# Recognition of a DUF7417 domain-containing protein by a nanobody

A tryptophan next to the C-terminal residue of the DUF7417 domain-containing protein marks one end of the site considered here. It rests against the framework of a nanobody, whose complementarity-determining regions (CDRs) reach across a mixture of acidic and hydrophobic target residues. All structures and outcomes are predictions, with no experimental measurements behind them.

Target sequence: MSRMGELVIDMISYESGELDSDDAMDLFATLIKSGMAWTLQGDYGRTARALIDRGLIDEDGDITPLVLEVDWL

Starting nanobody: EVQVVESGGGLVQPGGSLRLSCAASGFSSSTSPYEIGWYRQAPGNQHERVAIINSRGSTDYPDSVKGRFTISRDNAKNTGYLQMNSLKSEDTAVYYCATLILGRGLGGFDYWGQGTQVTVSS

Predicted structure:
Amino acid sequence: MSRMGELVIDMISYESGELDSDDAMDLFATLIKSGMAWTLQGDYGRTARALIDRGLIDEDGDITPLVLEVDWL
Amino acid sequence: EVQVVESGGGLVQPGGSLRLSCAASGFSSSTSPYEIGWYRQAPGNQHERVAIINSRGSTDYPDSVKGRFTISRDNAKNTGYLQMNSLKSEDTAVYYCATLILGRGLGGFDYWGQGTQVTVSS
Repeated sequence: MSRMGELVIDMISYESGELDSDDAMDLFATLIKSGMAWTLQGDYGRTARALIDRGLIDEDGDITPLVLEVDWL
Repeated sequence: EVQVVESGGGLVQPGGSLRLSCAASGFSSSTSPYEIGWYRQAPGNQHERVAIINSRGSTDYPDSVKGRFTISRDNAKNTGYLQMNSLKSEDTAVYYCATLILGRGLGGFDYWGQGTQVTVSS
């Protein structure tokens, strides 16, 4: 399966509310790494920014391990 | 709307055991939490993380509970569990379940409940 085919399938699943949280995290990491997060429809860009601001994914698209350790309490 | 509900708290003697449950709902059944964690707060103290588990089953515990507490999850039920053994008076606190859930239209990522009281008293 091509990488583009996997990406499109995940985006369709995300948009329908059927993508698991783990796969959604991987999707947004990919979109941030490629820069596509900032060129797609605005929900993708807003969500990507929120994930970065929350500390779940860094600016380079690398996922932060054990993210519930962040200072949200 | 996403809801997180803790249960299983109560009064127990030192050396006893309790099992806490954390039920999450209000999102697609094909979605499960990215991470589940348990935190506790005693009066006058800051929140202390006592267990975390990610979607792949990886866990972490502070030294204060390591070997005594075990976190687990059942993704089919979107439920997390905290098995607390060898309880001590210093474990007395309100225990909160926190979840990290990624889903379109949820309005945020972090969800936690109102807590369940655990009291360890001789």

Numbering runs sequentially along each chain, without an antibody scheme. Every replacement is in the binder.

## 1. Ile36→Glu and Arg104→Trp

Ile36 in CDR1 grazes target Leu68, while Arg104 in CDR3 lies against target Tyr14 and Glu15 and forms a salt bridge with Asp43. Predicted target engagement is reduced relative to the starting design, which is retained. No reliable pose emerges. Losing the salt bridge and adding negative charge against an acidic target may both contribute.

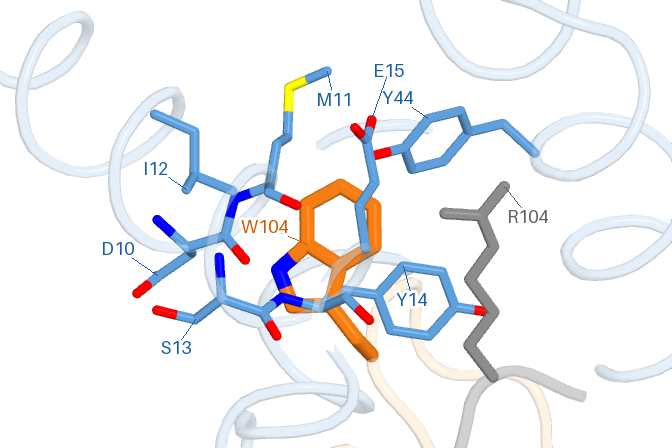
Arg104→Trp overlaid on the earlier pose, with the old side chain gray, the new one orange, and target residues, including Tyr14 and Glu15, blue. In every panel, a dashed line is a polar contact in that particular model; the text follows the consensus of the predictions, so the two can differ.

## 2. Asp110→Gly

Asp110 in CDR3 forms a salt bridge with target Arg54. Its replacement deserves a look because it impairs predicted binding, and it is discarded. The mutant cannot be placed with confidence, but glycine probably costs both the charge pairing and some loop rigidity.

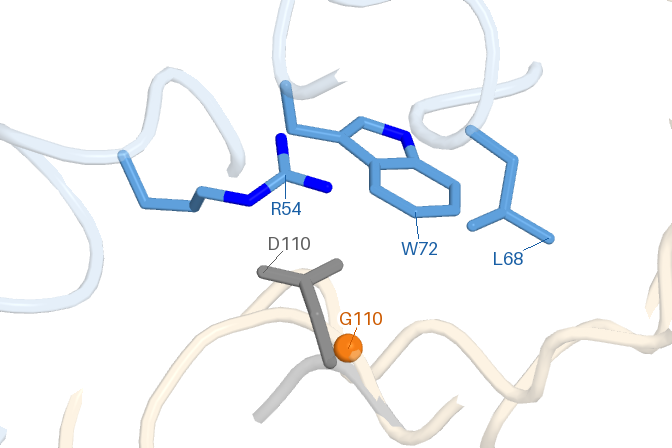
Asp110→Gly overlaid on the earlier pose, with target Arg54, Leu68 and Trp72.

## 3. Thr31→Ser

Thr31 in CDR1 hydrogen-bonds to the backbone of target Leu19 and rests on Asp20. With serine, the modelled hold is neither tighter nor looser, so threonine stays. Ser31 makes no persistent contact, which suggests that this side chain contributes little.

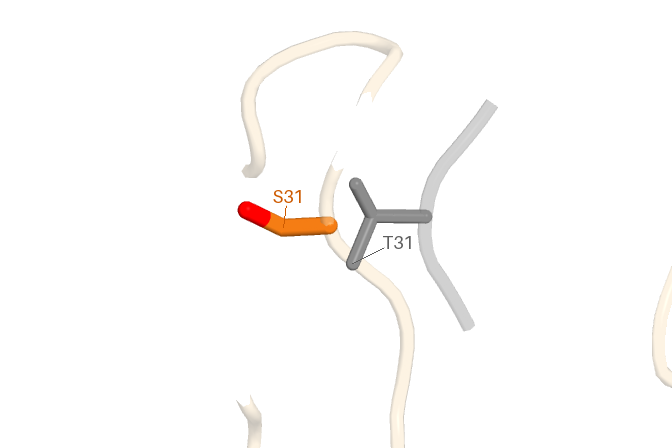
Thr31→Ser, with the old binder overlaid on the new pose and no target residue near enough to draw.

## 4. Tyr34→Ile and Leu100→Gly

Tyr34 in CDR1 covers target Ser21, Asp22 and Met25, and Leu100 in CDR3 meets target Val67 and Leu68. Computed engagement falls far below that of the starting design, which stands. The new geometry is uncertain. Both side chains shrink, so lost hydrophobic packing is a plausible cause.

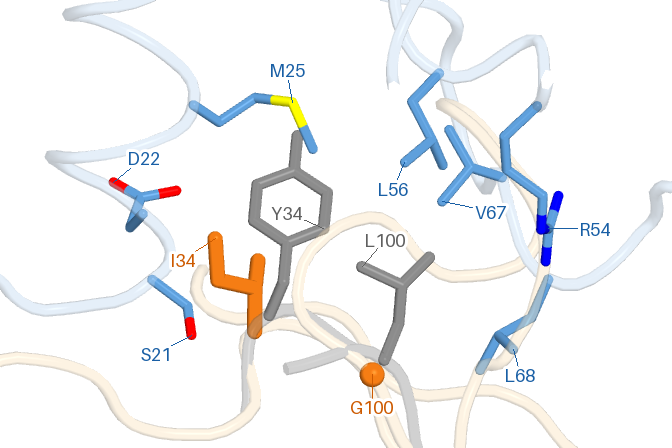
Tyr34→Ile and Leu100→Gly overlaid on the earlier pose, near target Met25, Val67 and Leu68.

## 5. Tyr34→Phe and Gly103→Ser

Tyr34 sits against target Ser21, Asp22 and Met25, while Gly103 in CDR3 brushes target Tyr14. The pair merits attention because it improves predicted binding, and both replacements are carried forward.

Phe34 keeps target Ser21 and Met25 and exchanges Asp22 for Leu56. Ser103 lightly touches target Tyr14 and Gly17, and binder Leu102 loses its packing against Ser21. A ring without a hydroxyl may better suit the nonpolar methionine and leucine, although neither replacement is tested alone.

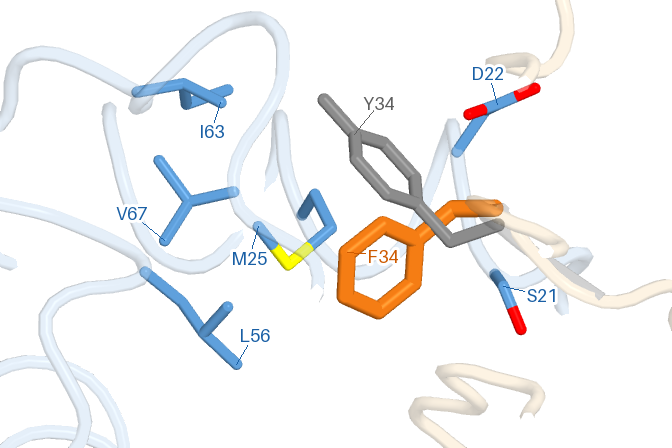
Tyr34→Phe beside target Ser21, Asp22, Met25 and Leu56.

## 6. Pro33→Ile and Ser103→Pro

Pro33 in CDR1 just reaches target Ser21, and Ser103 skims target Tyr14 and Gly17. The predicted hold becomes much looser than in mutant 5, which remains the best design so far. No dependable pose results. Such slight contacts do not explain the loss; removing one proline and introducing another may distort the loops.

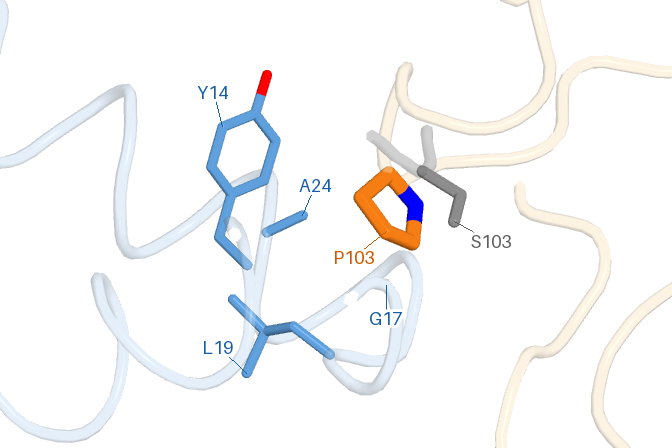
Ser103→Pro near target Tyr14, Gly17, Leu19 and Ala24.

## 7. Ser55→Tyr

Ser55 in CDR2 hydrogen-bonds to target Asp22. Modelled engagement is sharply reduced, and serine is kept. The mutant's contacts are unresolved, but the bulky ring probably cannot put its hydroxyl where serine's meets the carboxylate.

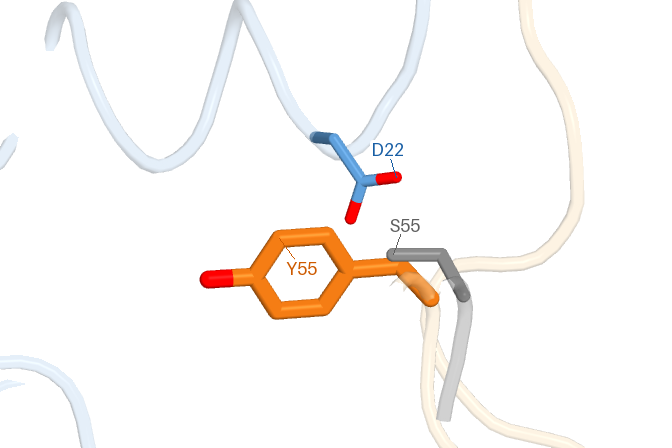
Ser55→Tyr overlaid on the earlier pose, beside target Asp22.

## 8. Thr31→Ser and Phe109→Ile

Thr31 bonds to the backbone of target Leu19 and touches Asp20 and Ser21. Phe109 in CDR3 spans target Ala50, Leu51, Arg54 and Leu56. This mutant is instructive because it weakens predicted binding, and it is set aside.

Ile109 retains only Ala50 and Leu51, Ser31 makes glancing contacts, and binder Ser28 and Ser32 lose hydrogen bonds to target Glu18 and Asp20. Since Thr31→Ser alone is neutral in the starting design, the missing ring is the likelier cause.

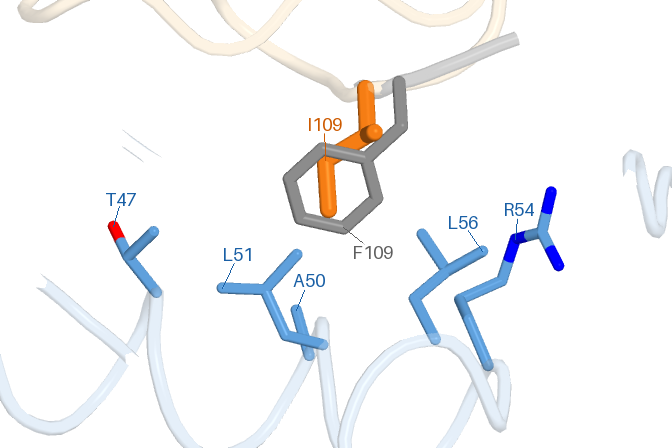
Phe109→Ile among target Ala50, Leu51, Arg54 and Leu56.

## 9. Leu100→Asp and Arg104→Ile

Leu100 rests on target Val67 and Leu68. Arg104 contacts target Tyr14 and Glu15, bonds to the Glu15 backbone and pairs with Asp43. The expected hold is far looser, and neither replacement is kept. No trustworthy pose is found. A carboxylate facing hydrophobic residues and a lost salt bridge could each be costly.

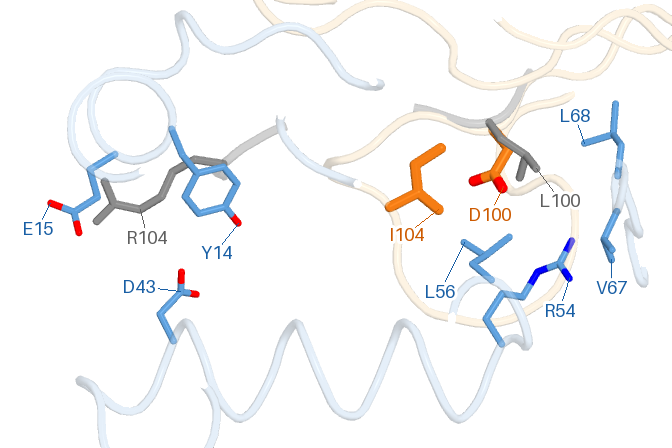
Leu100→Asp and Arg104→Ile overlaid on the earlier pose, with target Glu15, Asp43, Val67 and Leu68.

## 10. Phe34→Arg and Ser55→Lys

Phe34 lies on target Ser21, Met25 and Leu56, and Ser55 bonds to target Asp22. Predicted engagement drops steeply, leaving mutant 5 in place. The binder's position is uncertain. Despite nearby acidic residues, long cationic side chains may fit poorly where a nonpolar ring and a small hydroxyl otherwise sit.

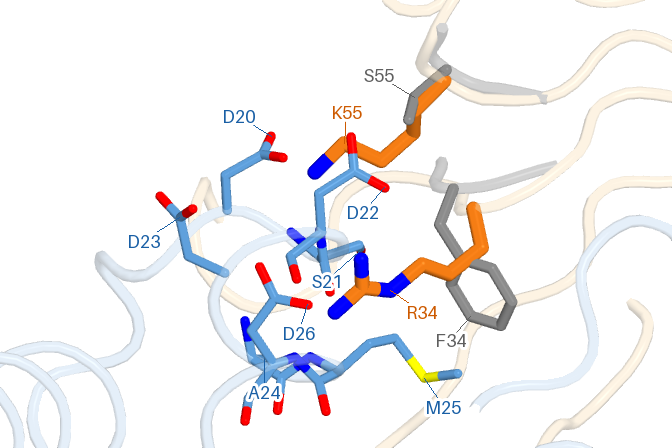
Phe34→Arg and Ser55→Lys overlaid on the earlier pose, along target Asp20 to Asp26.

## 11. Pro33→Ile and Arg104→Leu

Pro33 grazes target Ser21, while Arg104 engages target Tyr14, Glu15 and Asp43. The pair is notable because it severely impairs computed binding, and it is dropped.

Ile33 has no stable contact, and Leu104 lies on target Ala24 instead. Binder Ser28 and Ser30 lose their bonds to target Glu18, while binder Arg56 pairs with target Asp22. The binder seems to shift, perhaps through loss of the arginine anchor, the proline's restraint, or both.

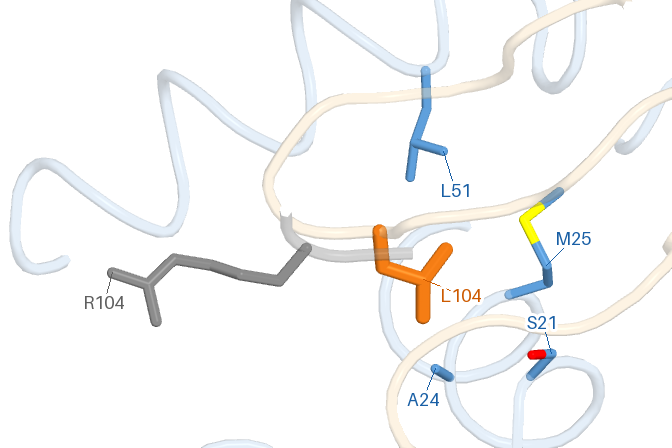
Arg104→Leu near target Ala24, Met25 and Leu51, with the old binder overlaid on the new pose.

## 12. Ser58→Gln and Gly105→Asn

Ser58 in CDR2 brushes target Leu66, and Gly105 in CDR3 has no lasting contact. The predicted hold is tighter, making this the best design so far.

Gln58 lightly touches target Pro65 and Leu66, Asn105 skims target Ser16 and Gly17, and binder Tyr39 gains packing against target Val70. Longer polar side chains may extend the interface rim, but these faint contacts do not clearly explain the gain.

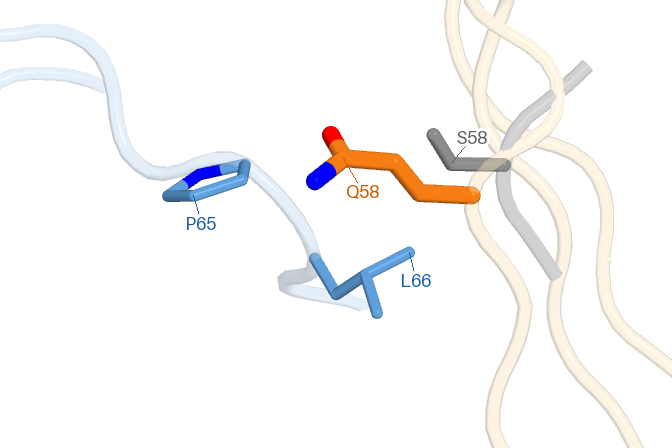
Ser58→Gln beside target Pro65 and Leu66.

## 13. Ile36→Trp and Ile53→Leu

Ile36 and, in CDR2, Ile53 make marginal contact with target Leu68 and Leu66, respectively. Modelled engagement is greatly reduced relative to mutant 12, which is retained.

Trp36 still only grazes Leu68, and Leu53 has no steady partner. Binder Arg56 gains a salt bridge to target Asp26, but binder Ser28 and Ser30 release target Glu18. Altered packing within the nanobody may displace its loops.

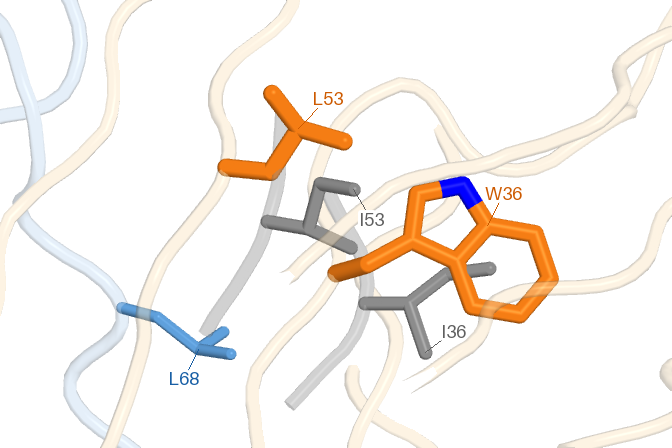
Ile36→Trp and Ile53→Leu with target Leu68.

## 14. Glu35→Phe

Glu35 in CDR1 lies along target Leu66, Val67 and Leu68, hydrogen-bonding to the backbone of the latter two. The replacement is informative because it weakens predicted binding, and it is not adopted.

Phe35 meets target Val67 and Trp72, while binder Tyr39 loses its bond and packing with target Leu68. The ring's contacts apparently cannot make up for the lost backbone hydrogen bonds.

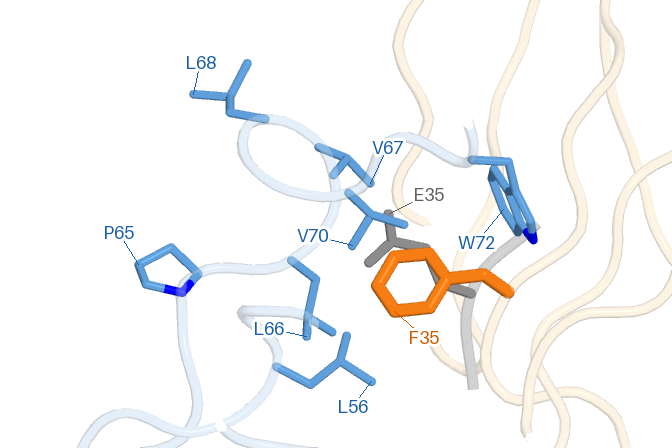
Glu35→Phe near target Leu66, Val67, Leu68 and Trp72.

## 15. Ser32→Tyr and Phe109→Val

Ser32 in CDR1 bonds to target Asp20 through its hydroxyl, and to Asp20 and Ser21 through its backbone. Phe109 covers target Ala50, Leu51, Arg54 and Leu56. The computed hold is much looser, so mutant 12 stands.

Tyr32 keeps the Ser21 bond but trades those with Asp20 for one with Asp22. Val109 scarcely reaches its patch, and neighbouring CDR1 residues lose bonds to target Glu18 and Leu19. Extra bulk at position 32 and too little at 109 probably both contribute.

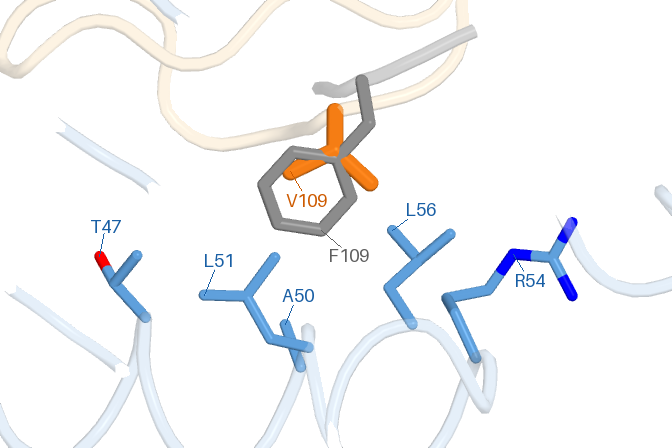
Phe109→Val among target Ala50, Leu51, Arg54 and Leu56.

## 16. Glu35→Gln

Glu35 contacts target Leu66 through Leu68 and bonds to the backbone of Val67 and Leu68. The replacement repays a look because it improves predicted binding, and it is kept.

Gln35 retains the packing and backbone bond with Val67. Target Leu68 now rests against binder Arg49 and Asp60 in place of Tyr39 and Leu100, and binder Asp110 bonds to the backbone of target Asp71. The amide probably helps by preserving hydrogen bonding, which phenylalanine cannot, without burying a charge beside hydrophobic residues.

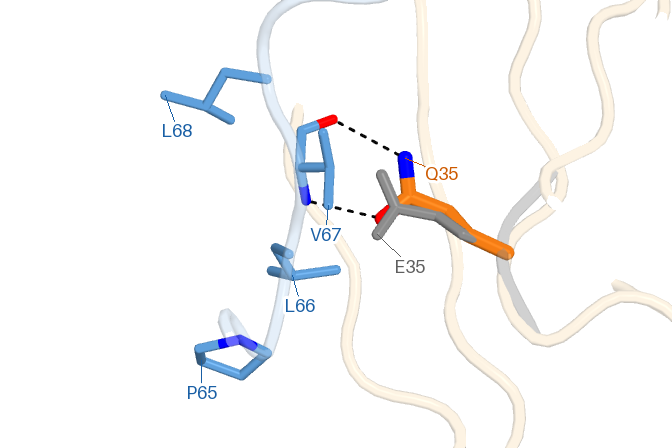
Glu35→Gln beside target Pro65, Leu66, Val67 and Leu68.

## What this target wants from a binder

Mutant 16 is the best design overall and is predicted to bind far better than the start. It carries Tyr34→Phe, Glu35→Gln, Ser58→Gln, Gly103→Ser and Gly105→Asn.

Final sequence: EVQVVESGGGLVQPGGSLRLSCAASGFSSSTSPFQIGWYRQAPGNQHERVAIINSRGQTDYPDSVKGRFTISRDNAKNTGYLQMNSLKSEDTAVYYCATLILSRNLGGFDYWGQGTQVTVSS

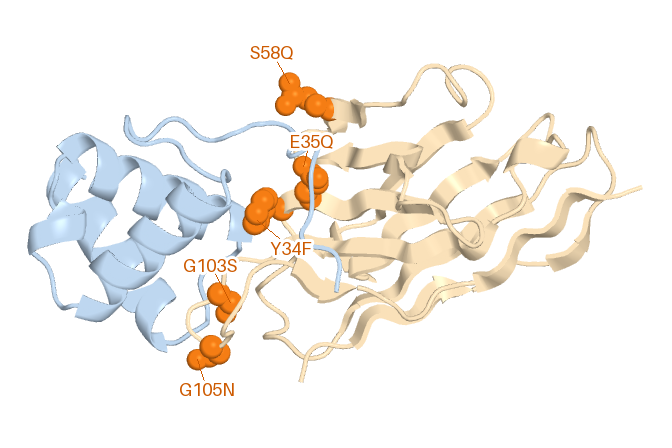
The final complex, with the target pale blue, the binder pale orange and side chains that differ from the start as orange spheres.

The predictions favor a hydrophobic centre: binder Phe34 on target Met25 and Leu56, Phe109 on the patch around target Leu51, and Leu100 on target Val67, although this evidence comes from paired replacements. Framework aromatics, never varied here, surround target Trp72.

Around that centre, they favor well-matched polar groups. Single replacements support a neutral amide at binder position 35 for the target Val67 backbone, a small hydroxyl at 55 for target Asp22, and a carboxylate at 110 for target Arg54. Paired replacements suggest keeping binder Arg104 for target Asp43, along with the CDR1 serines that bond to target Glu18 and Asp20.

The predictions disfavor aromatic rings at binder positions 35 and 55. Less directly, they argue against shrinking or charging the hydrophobic centre, enlarging residues 32 and 36, and adding or removing loop prolines.